Mutating a minibinder against a DOP1 N-terminal domain-containing protein

The target was a DOP1 N-terminal domain-containing protein from Bilateria.

Target sequence: MTTITMEEYELMKDSKYRMYVAAVDKALKNFEYTSEWADLISALGKLNKVLLSYTKYPVIPRRIKISKRLAQCMHPALPSGVHLKALETYDIIFRCMGTNRLAYELFIYSSVKVLIAT

Starting binder sequence: MKLKRVLEILYILGKAGSPFSPKTIKALFSKMIKQFDGIEEGIEFLEEKIKKEKNPEIKEVMKEFLEDLKRKKQ

Structure prediction before any mutation:
């Protein structure tokens, strides 16, 4: 707990990390305008490009928001193309975090909001 | 992306307390299995994970996937 909080605090001093946070925020806004599955694929693609541009940072900005959007994109009623794209995003995130950090932060990806809605 | 990697991702999500019911996860897997290569590696992954898995819900889902993959292997 404290280590993650200290780590995030120190990272916000890094101007490149602040650019990463801003880029993730911009990419996440694309999900606000999705009315069709093609829009979700486009939004996921833009998010993937941002994550791939900042792979040196194992601390993923906006992890809770990203987790919720990914769970929404895995909804069974959506086309397989959306699911495949979302799996790519999960793969990128898990590779950036590495095994040790992933084990520590696993609960973030349970997507509590989607479960509550059902 | 190879089938083993898809199964690794789904396993991670299941350990996190998957947001989806077992029925939902099975429906997703059934759609995905047709699109990925590496059925034998997927079977090996599942057999290894099933041996070590203590959560009966996760274990049962993995056994269902394993049966589906073995049928596809034919």

All structures and outcomes described here were predicted by a model, and none was measured in an experiment.

1. I9Y changed an isoleucine in the binder's first helix that lay against the target's L87, Y90, D91 and F94. The variant was far less likely to bind, by the model, and was dropped. It could not be placed on the target with confidence. Probably the long, rigid tyrosine did not fit a space suited to a compact aliphatic side chain.

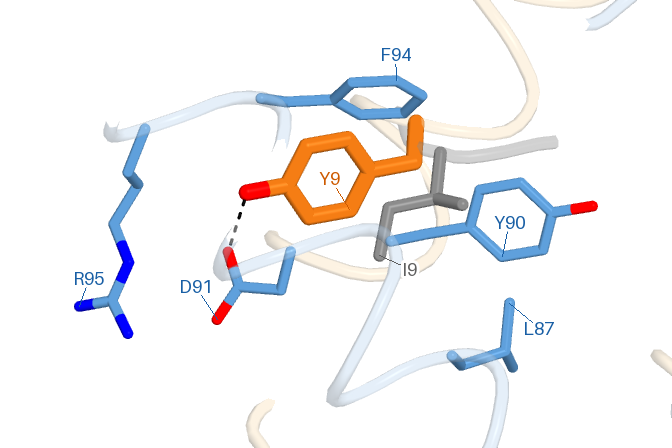
I9Y beside target L87, Y90, D91 and F94, with the old side chain gray, the new one orange and target residues blue. Here and below, any dashes link polar atoms that lie close in one sampled model; the description keeps to bonds found in a majority of the models.

2. L10V and I12L in helix 1 came with S18N in the following loop. L10 had no stable contact, I12 rested on target F94 and L102, and S18 grazed target S110 and L115. The predicted effect was negative, so the starting sequence remained the working design. L12 met target L106 instead, V10 and N18 held no contact, and binder R5 stopped packing against target D91. Leaving the hydrophobic F94 and L102 patch may have been the cost, though I12L was not tested alone.

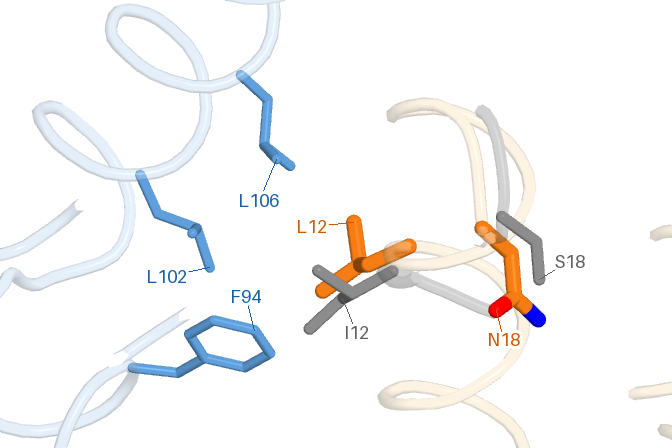
I12L and S18N, shown with target F94, L102 and L106.

3. I12F put an aromatic ring at the position facing target F94 and L102, while P19T replaced a loop proline lying on target S110 and L115. The prediction hardly moved, and neither mutation was kept. F12 retained its partners and added target L106, whereas T19 only brushed target A71. Binder K31 gained packing with target H83, and binder A16 lost L106. Position 12 seemed to have room for a larger hydrophobe, although gains and losses may have cancelled.

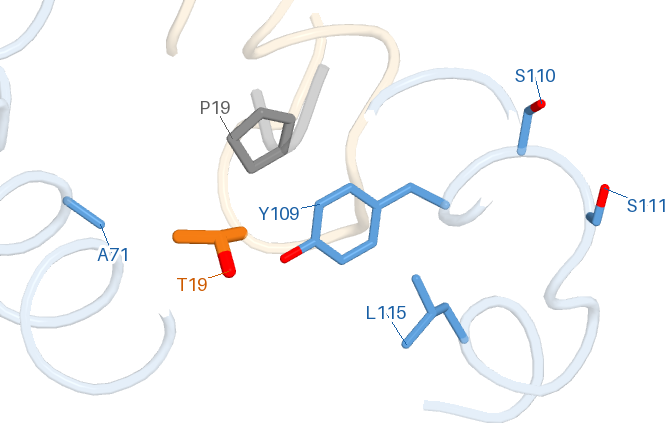
P19T, shown with target A71, Y109, S110 and L115.

4. G38K replaced a glycine in the loop after helix 2 that had no lasting contact with the target. The calculation favored it, and it entered the working design. K38 made no stable contact either, but binder M32 now also reached target L84. The contacts did not clearly explain the gain; perhaps a less flexible loop steadied the neighboring helix.

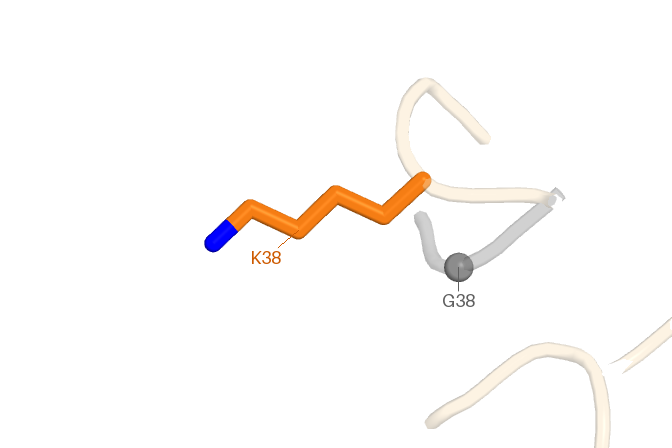
G38K in an overlay of the two binders, with no target residue near enough to draw.

5. R5K in helix 1 was paired with M32A in helix 2. R5 formed a salt bridge with target D91, close to the like-charged target R95, and M32 covered target H83, L84 and L87. The modelled interaction got much weaker, and the pair was discarded. K5 preserved the salt bridge, while A32 only skimmed L84. That made the lost hydrophobic bulk at 32 the likelier cause, without clearing R5K.

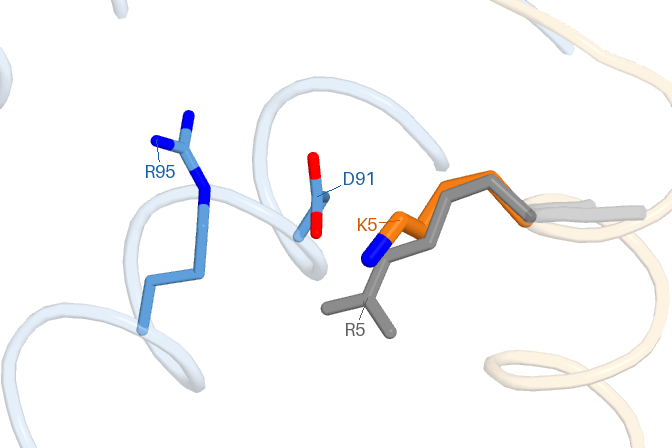
R5K beside target D91 and R95.

6. L13S swapped a helix 1 leucine that leaned on target Y90 for a small polar residue. This was expected to hurt badly, and the leucine stayed. The model found no reliable binding arrangement. Serine could offer little nonpolar surface to the tyrosine ring and is a poorer helix former, either of which might explain the result.

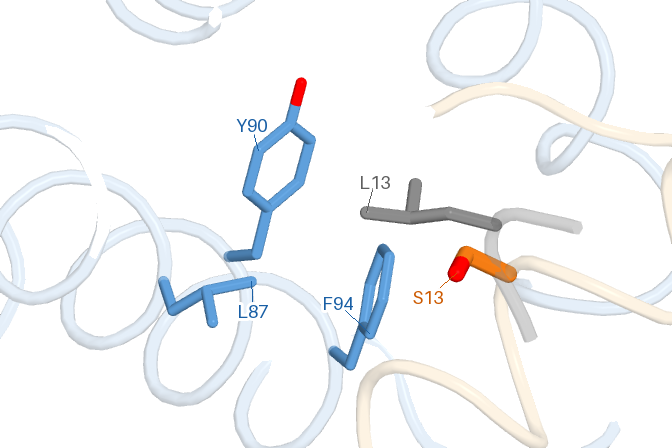
L13S, shown with target L87, Y90 and F94.

7. I9G removed the helix 1 side chain that, in the working design, sat against target L87 and D91. The calculation strongly disfavored it, so I9 was retained. Again there was no trustworthy pose to inspect. Glycine probably left a cavity and loosened the helix. Together with I9Y, this suggested a site that needed filling but had limits on size and shape.

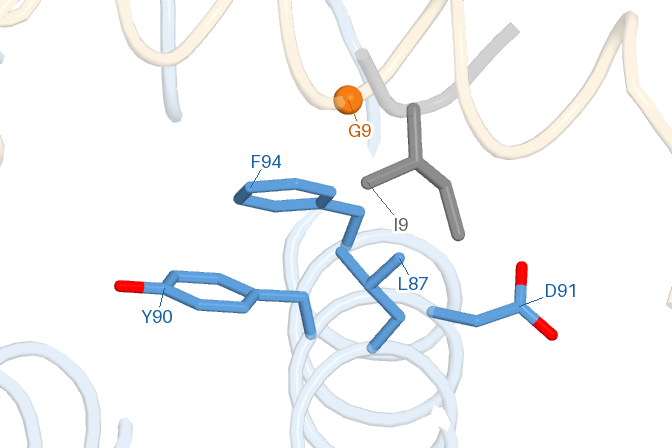
I9G, shown with target L87, Y90, D91 and F94.

8. R5A truncated the arginine paired with target D91, and F20W enlarged a loop residue nestled against target A71 and M74. The predicted effect was strongly negative, and both were left behind. A5 had no stable contact, W20 kept M74 but lost A71, and binder L13 picked up target Y109. The missing salt bridge, an ill-fitting indole ring or both could have been responsible.

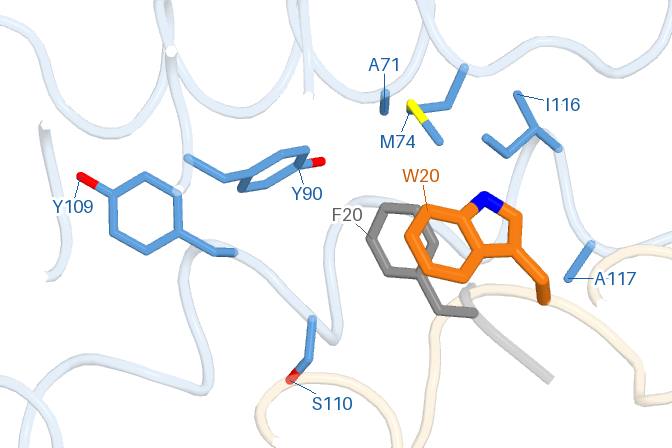
F20W among target residues including A71, M74, Y90 and Y109.

9. A16M in helix 1 came with S18G and P19L in the adjoining loop. On the target, A16 contacted L106, S18 grazed S110 and K113, and P19 rested on S110. Binding was about as likely as before, by the model, and the working design stood. M16 reached target Y109 as well as L106, G18 brushed K113, and L19 had no lasting partner. Extra packing from methionine may have offset the lost loop contacts.

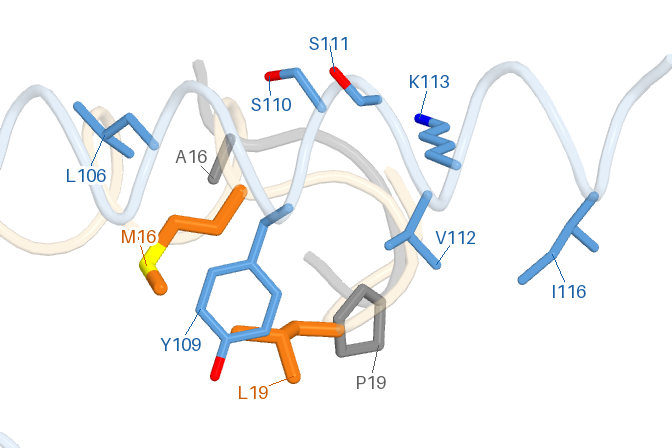
A16M and P19L near target L106, Y109, S110 and K113.

10. Q35E put a negative charge on a helix 2 residue lying against target L84, and I39F changed a loop residue with no stable contact. The modelled interaction got stronger, and both mutations were carried forward. E35 kept L84 and added a hydrogen bond to target S80, F39 stayed off the interface, and binder A27 settled onto target P76. A carboxylate is a good acceptor for a serine hydroxyl, so the new bond was a plausible explanation, but an indirect effect of F39 could not be excluded.

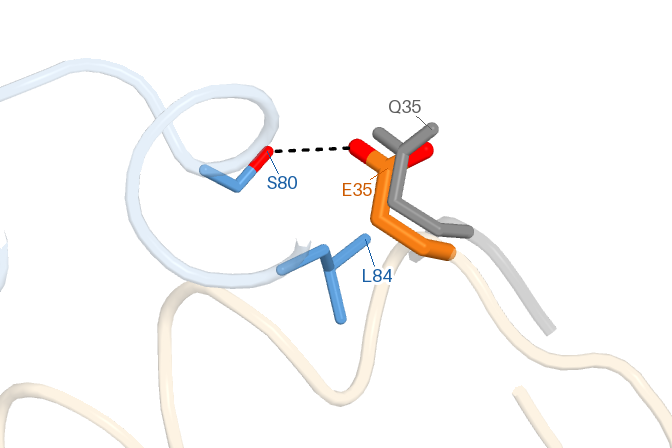
Q35E beside target S80 and L84.

11. K2S near the N terminus was combined with A16M in helix 1 and M32I in helix 2. K2 had no regular partner, A16 touched target L106, and M32 spanned target H83, L84 and L87. This variant was more likely to bind, by the model, and became the working design. S2 remained free, M16 lay on L106, and I32 kept only H83. Binder I9 gained target F94, and binder E35 now packed against target S80 too. Isoleucine may have supplied the bulk that alanine lacked while letting the helices seat better. No single mutation could be credited, and A16M had already appeared in a neutral combination.

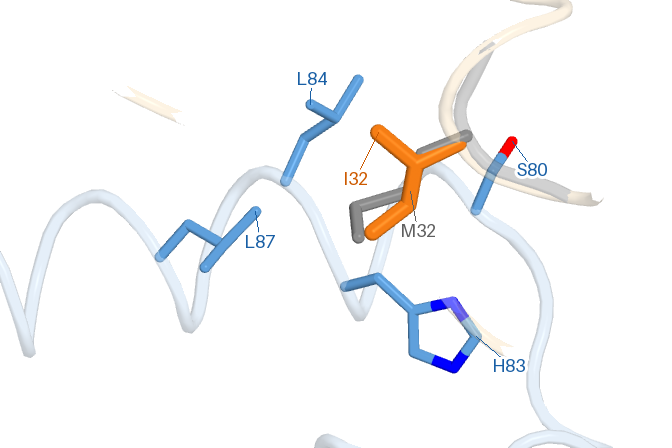
M32I, shown with target S80, H83, L84 and L87.

12. L13E, P19R and F20L altered helix 1 and the loop after it. L13 had rested on target Y90, P19 had grazed target A71, and F20 had covered target A71 and M74. The set was heavily disfavored by the calculation and was abandoned. No dependable pose emerged. As with L13S, a polar group where leucine had met Y90 was a likely problem, especially since burying a charge is costly, though the loop mutations may have contributed.

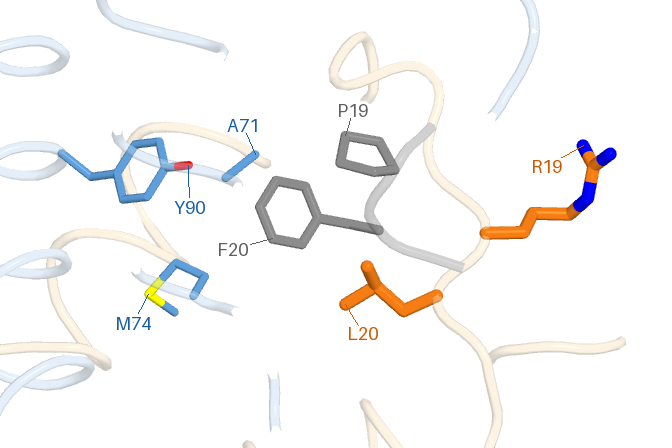
F20L and P19R in an overlay of the two binders, with target A71, M74 and Y90.

13. K15E reversed the charge of a helix 1 residue in marginal contact with target L106. Alongside it, E35M replaced the glutamate that hydrogen-bonded to target S80 and lay against S80 and L84. Predicted binding weakened greatly, and neither was adopted. M35 kept the packing without the hydrogen bond, and E15 skimmed target V112. The binder also shifted: its V6 moved from target L87 to L84, its A27 left P76, and its I32 left H83. Losing a polar anchor might have allowed the slide, but the charge reversal was also a suspect.

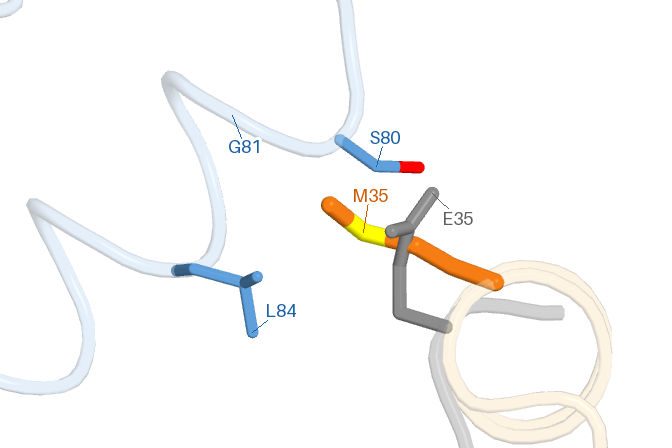
E35M beside target S80, G81 and L84.

14. K15G, on its own, removed the same lysine that grazed target L106. The model made this variant much less likely to bind, so K15 stayed. G15 had only a faint contact with target S110, and such slight contacts did not explain so large a drop. Glycine may have destabilized helix 1, or the positive charge, missing here and in K15E, may have mattered.

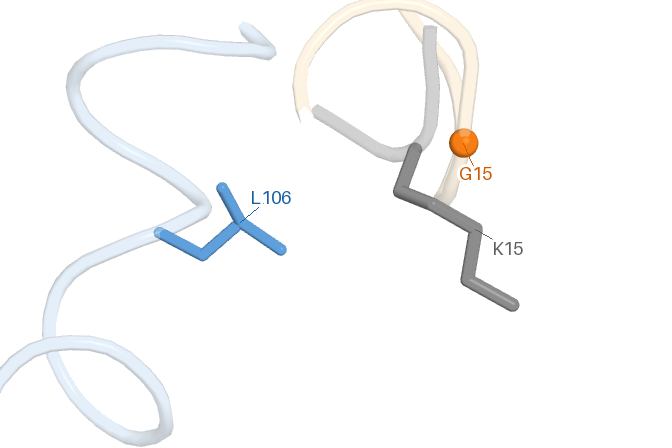
K15G beside target L106.

15. P19M changed the loop proline that brushed target A71, and T24I changed a helix 2 threonine sitting on target P76. The predicted effect was roughly neutral, and the working design was unchanged. M19 still just reached A71, and I24 touched P76 only lightly. The added hydrophobic surface apparently found nothing more to bury itself against.

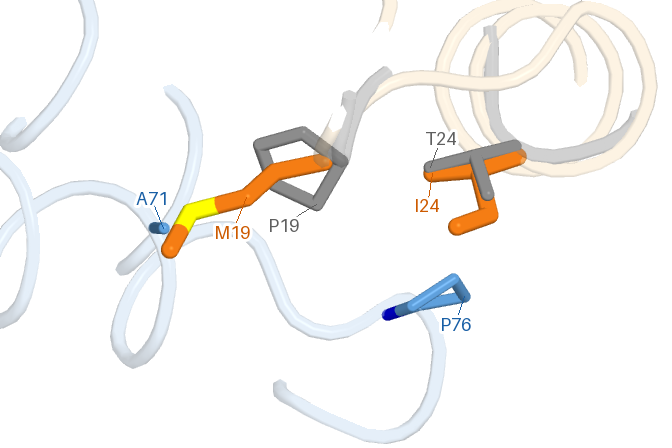
P19M and T24I, shown with target A71 and P76.

16. M16W, S18Y and A27L enlarged side chains in helix 1, the loop and helix 2. M16 lay on target L106, S18 had no stable contact, and A27 met target P76. The combination was expected to hurt and was not kept. W16 spread over target L106, S110 and V114, Y18 grazed target S111, and L27 stayed on P76. The contacts gave no clear reason for the loss, although the extra bulk may have been awkward to accommodate.

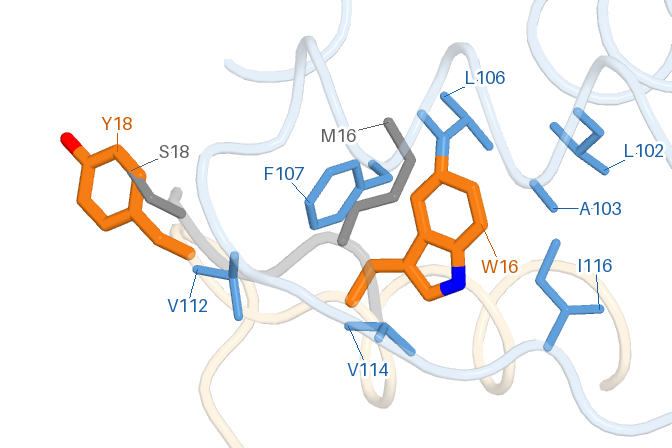
M16W and S18Y among target residues including L102, L106 and V114.

17. I12Q made the helix 1 residue on target F94 and L102 polar. It came with the loop mutations S18L, where there was no regular contact, and P19V, where proline skimmed target A71. The modelled interaction became far weaker, and all three were dropped. Q12 held F94 but lost L102, while L18 and V19 brushed target V114. Binder M1 also lost target D91, and binder I9 lost F94. An amide probably suited this greasy patch poorly. The I12L variant had likewise lost L102 and declined, though neither mutation was isolated.

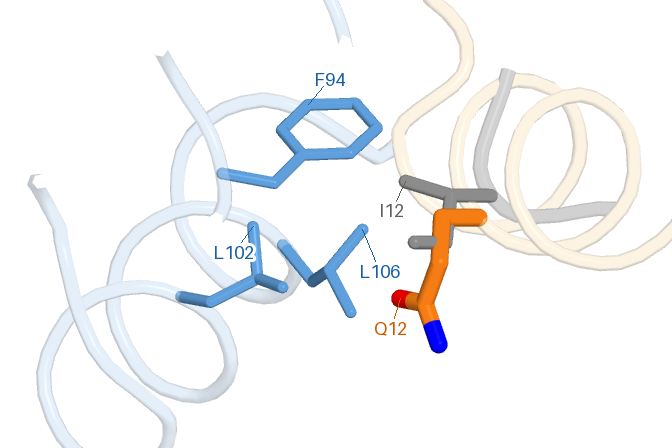
I12Q, shown with target F94, L102 and L106.

18. F36Y added a hydroxyl to the loop phenylalanine resting on target L84, and E64S changed a helix 4 residue with no lasting target contact. The predicted effect was large and negative, so the working design was retained. Y36 stayed on L84, and S64 remained free. Binder L13 and M16 gained target F94, while binder A27 lost target P76. These changes did not readily account for the drop; a partly buried hydroxyl or a less stable helix 4 might have.

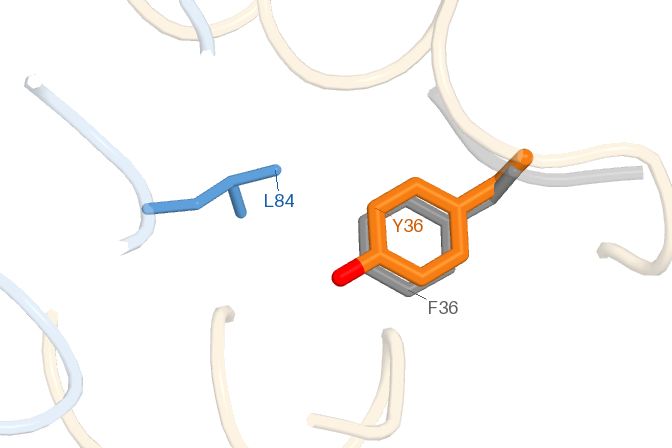
F36Y beside target L84.

The best design overall was variant 11, which carried K2S, A16M, M32I, Q35E, G38K and I39F. By the model, it was far more likely to bind than the starting design, and its interface was predicted with confidence.

Final binder sequence: MSLKRVLEILYILGKMGSPFSPKTIKALFSKIIKEFDKFEEGIEFLEEKIKKEKNPEIKEVMKEFLEDLKRKKQ

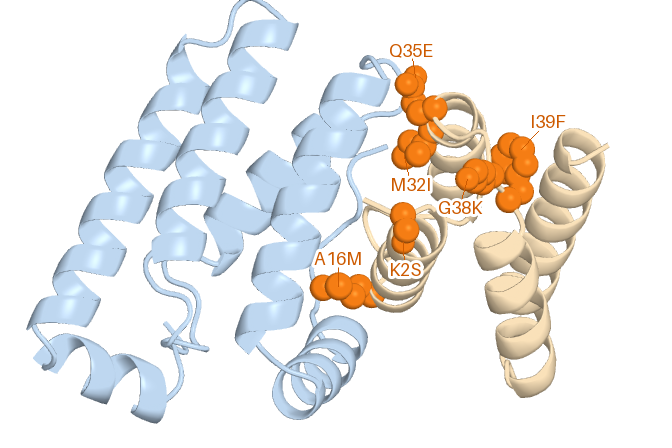
The final complex, with the target pale blue, the binder pale orange and side chains that differ from the start as orange spheres.

For this target, the predictions favored a hydrophobic face on binder helix 1: I9 against target L87, Y90, D91 and F94, L13 against Y90, and a nonpolar residue at 12 that reached both F94 and L102. The evidence was most direct for I9 and L13, where single mutations were strongly disfavored. Around them, the best design had M16 on target L106, a salt bridge from R5 to target D91, and F20 on target A71 and M74. Lysine was also favored at binder position 15, despite its scant contact.

Along helix 2 and the next loop, the favored arrangement put small residues at 24 and 27 against target P76, with K31 hydrogen-bonded to the target backbone at P76 and L78. It had sizeable aliphatic residues at 28 and 32 on target H83, a glutamate at 35 hydrogen-bonded to target S80, and phenylalanine at 36 on target L84. Off the interface, lysine was preferred to glycine at 38.

The calculations argued against glycine at binder positions 9 and 15, tyrosine at 9 and polar residues at 13. Less certainly, because they came with other mutations, they also argued against glutamine or leucine at 12, alanine at 5 or 32, tryptophan at 16 or 20, methionine at 35 and tyrosine at 36. No variant that changed 18 or 19 was predicted to help, and touching more of the target did not by itself make binding more likely in the model.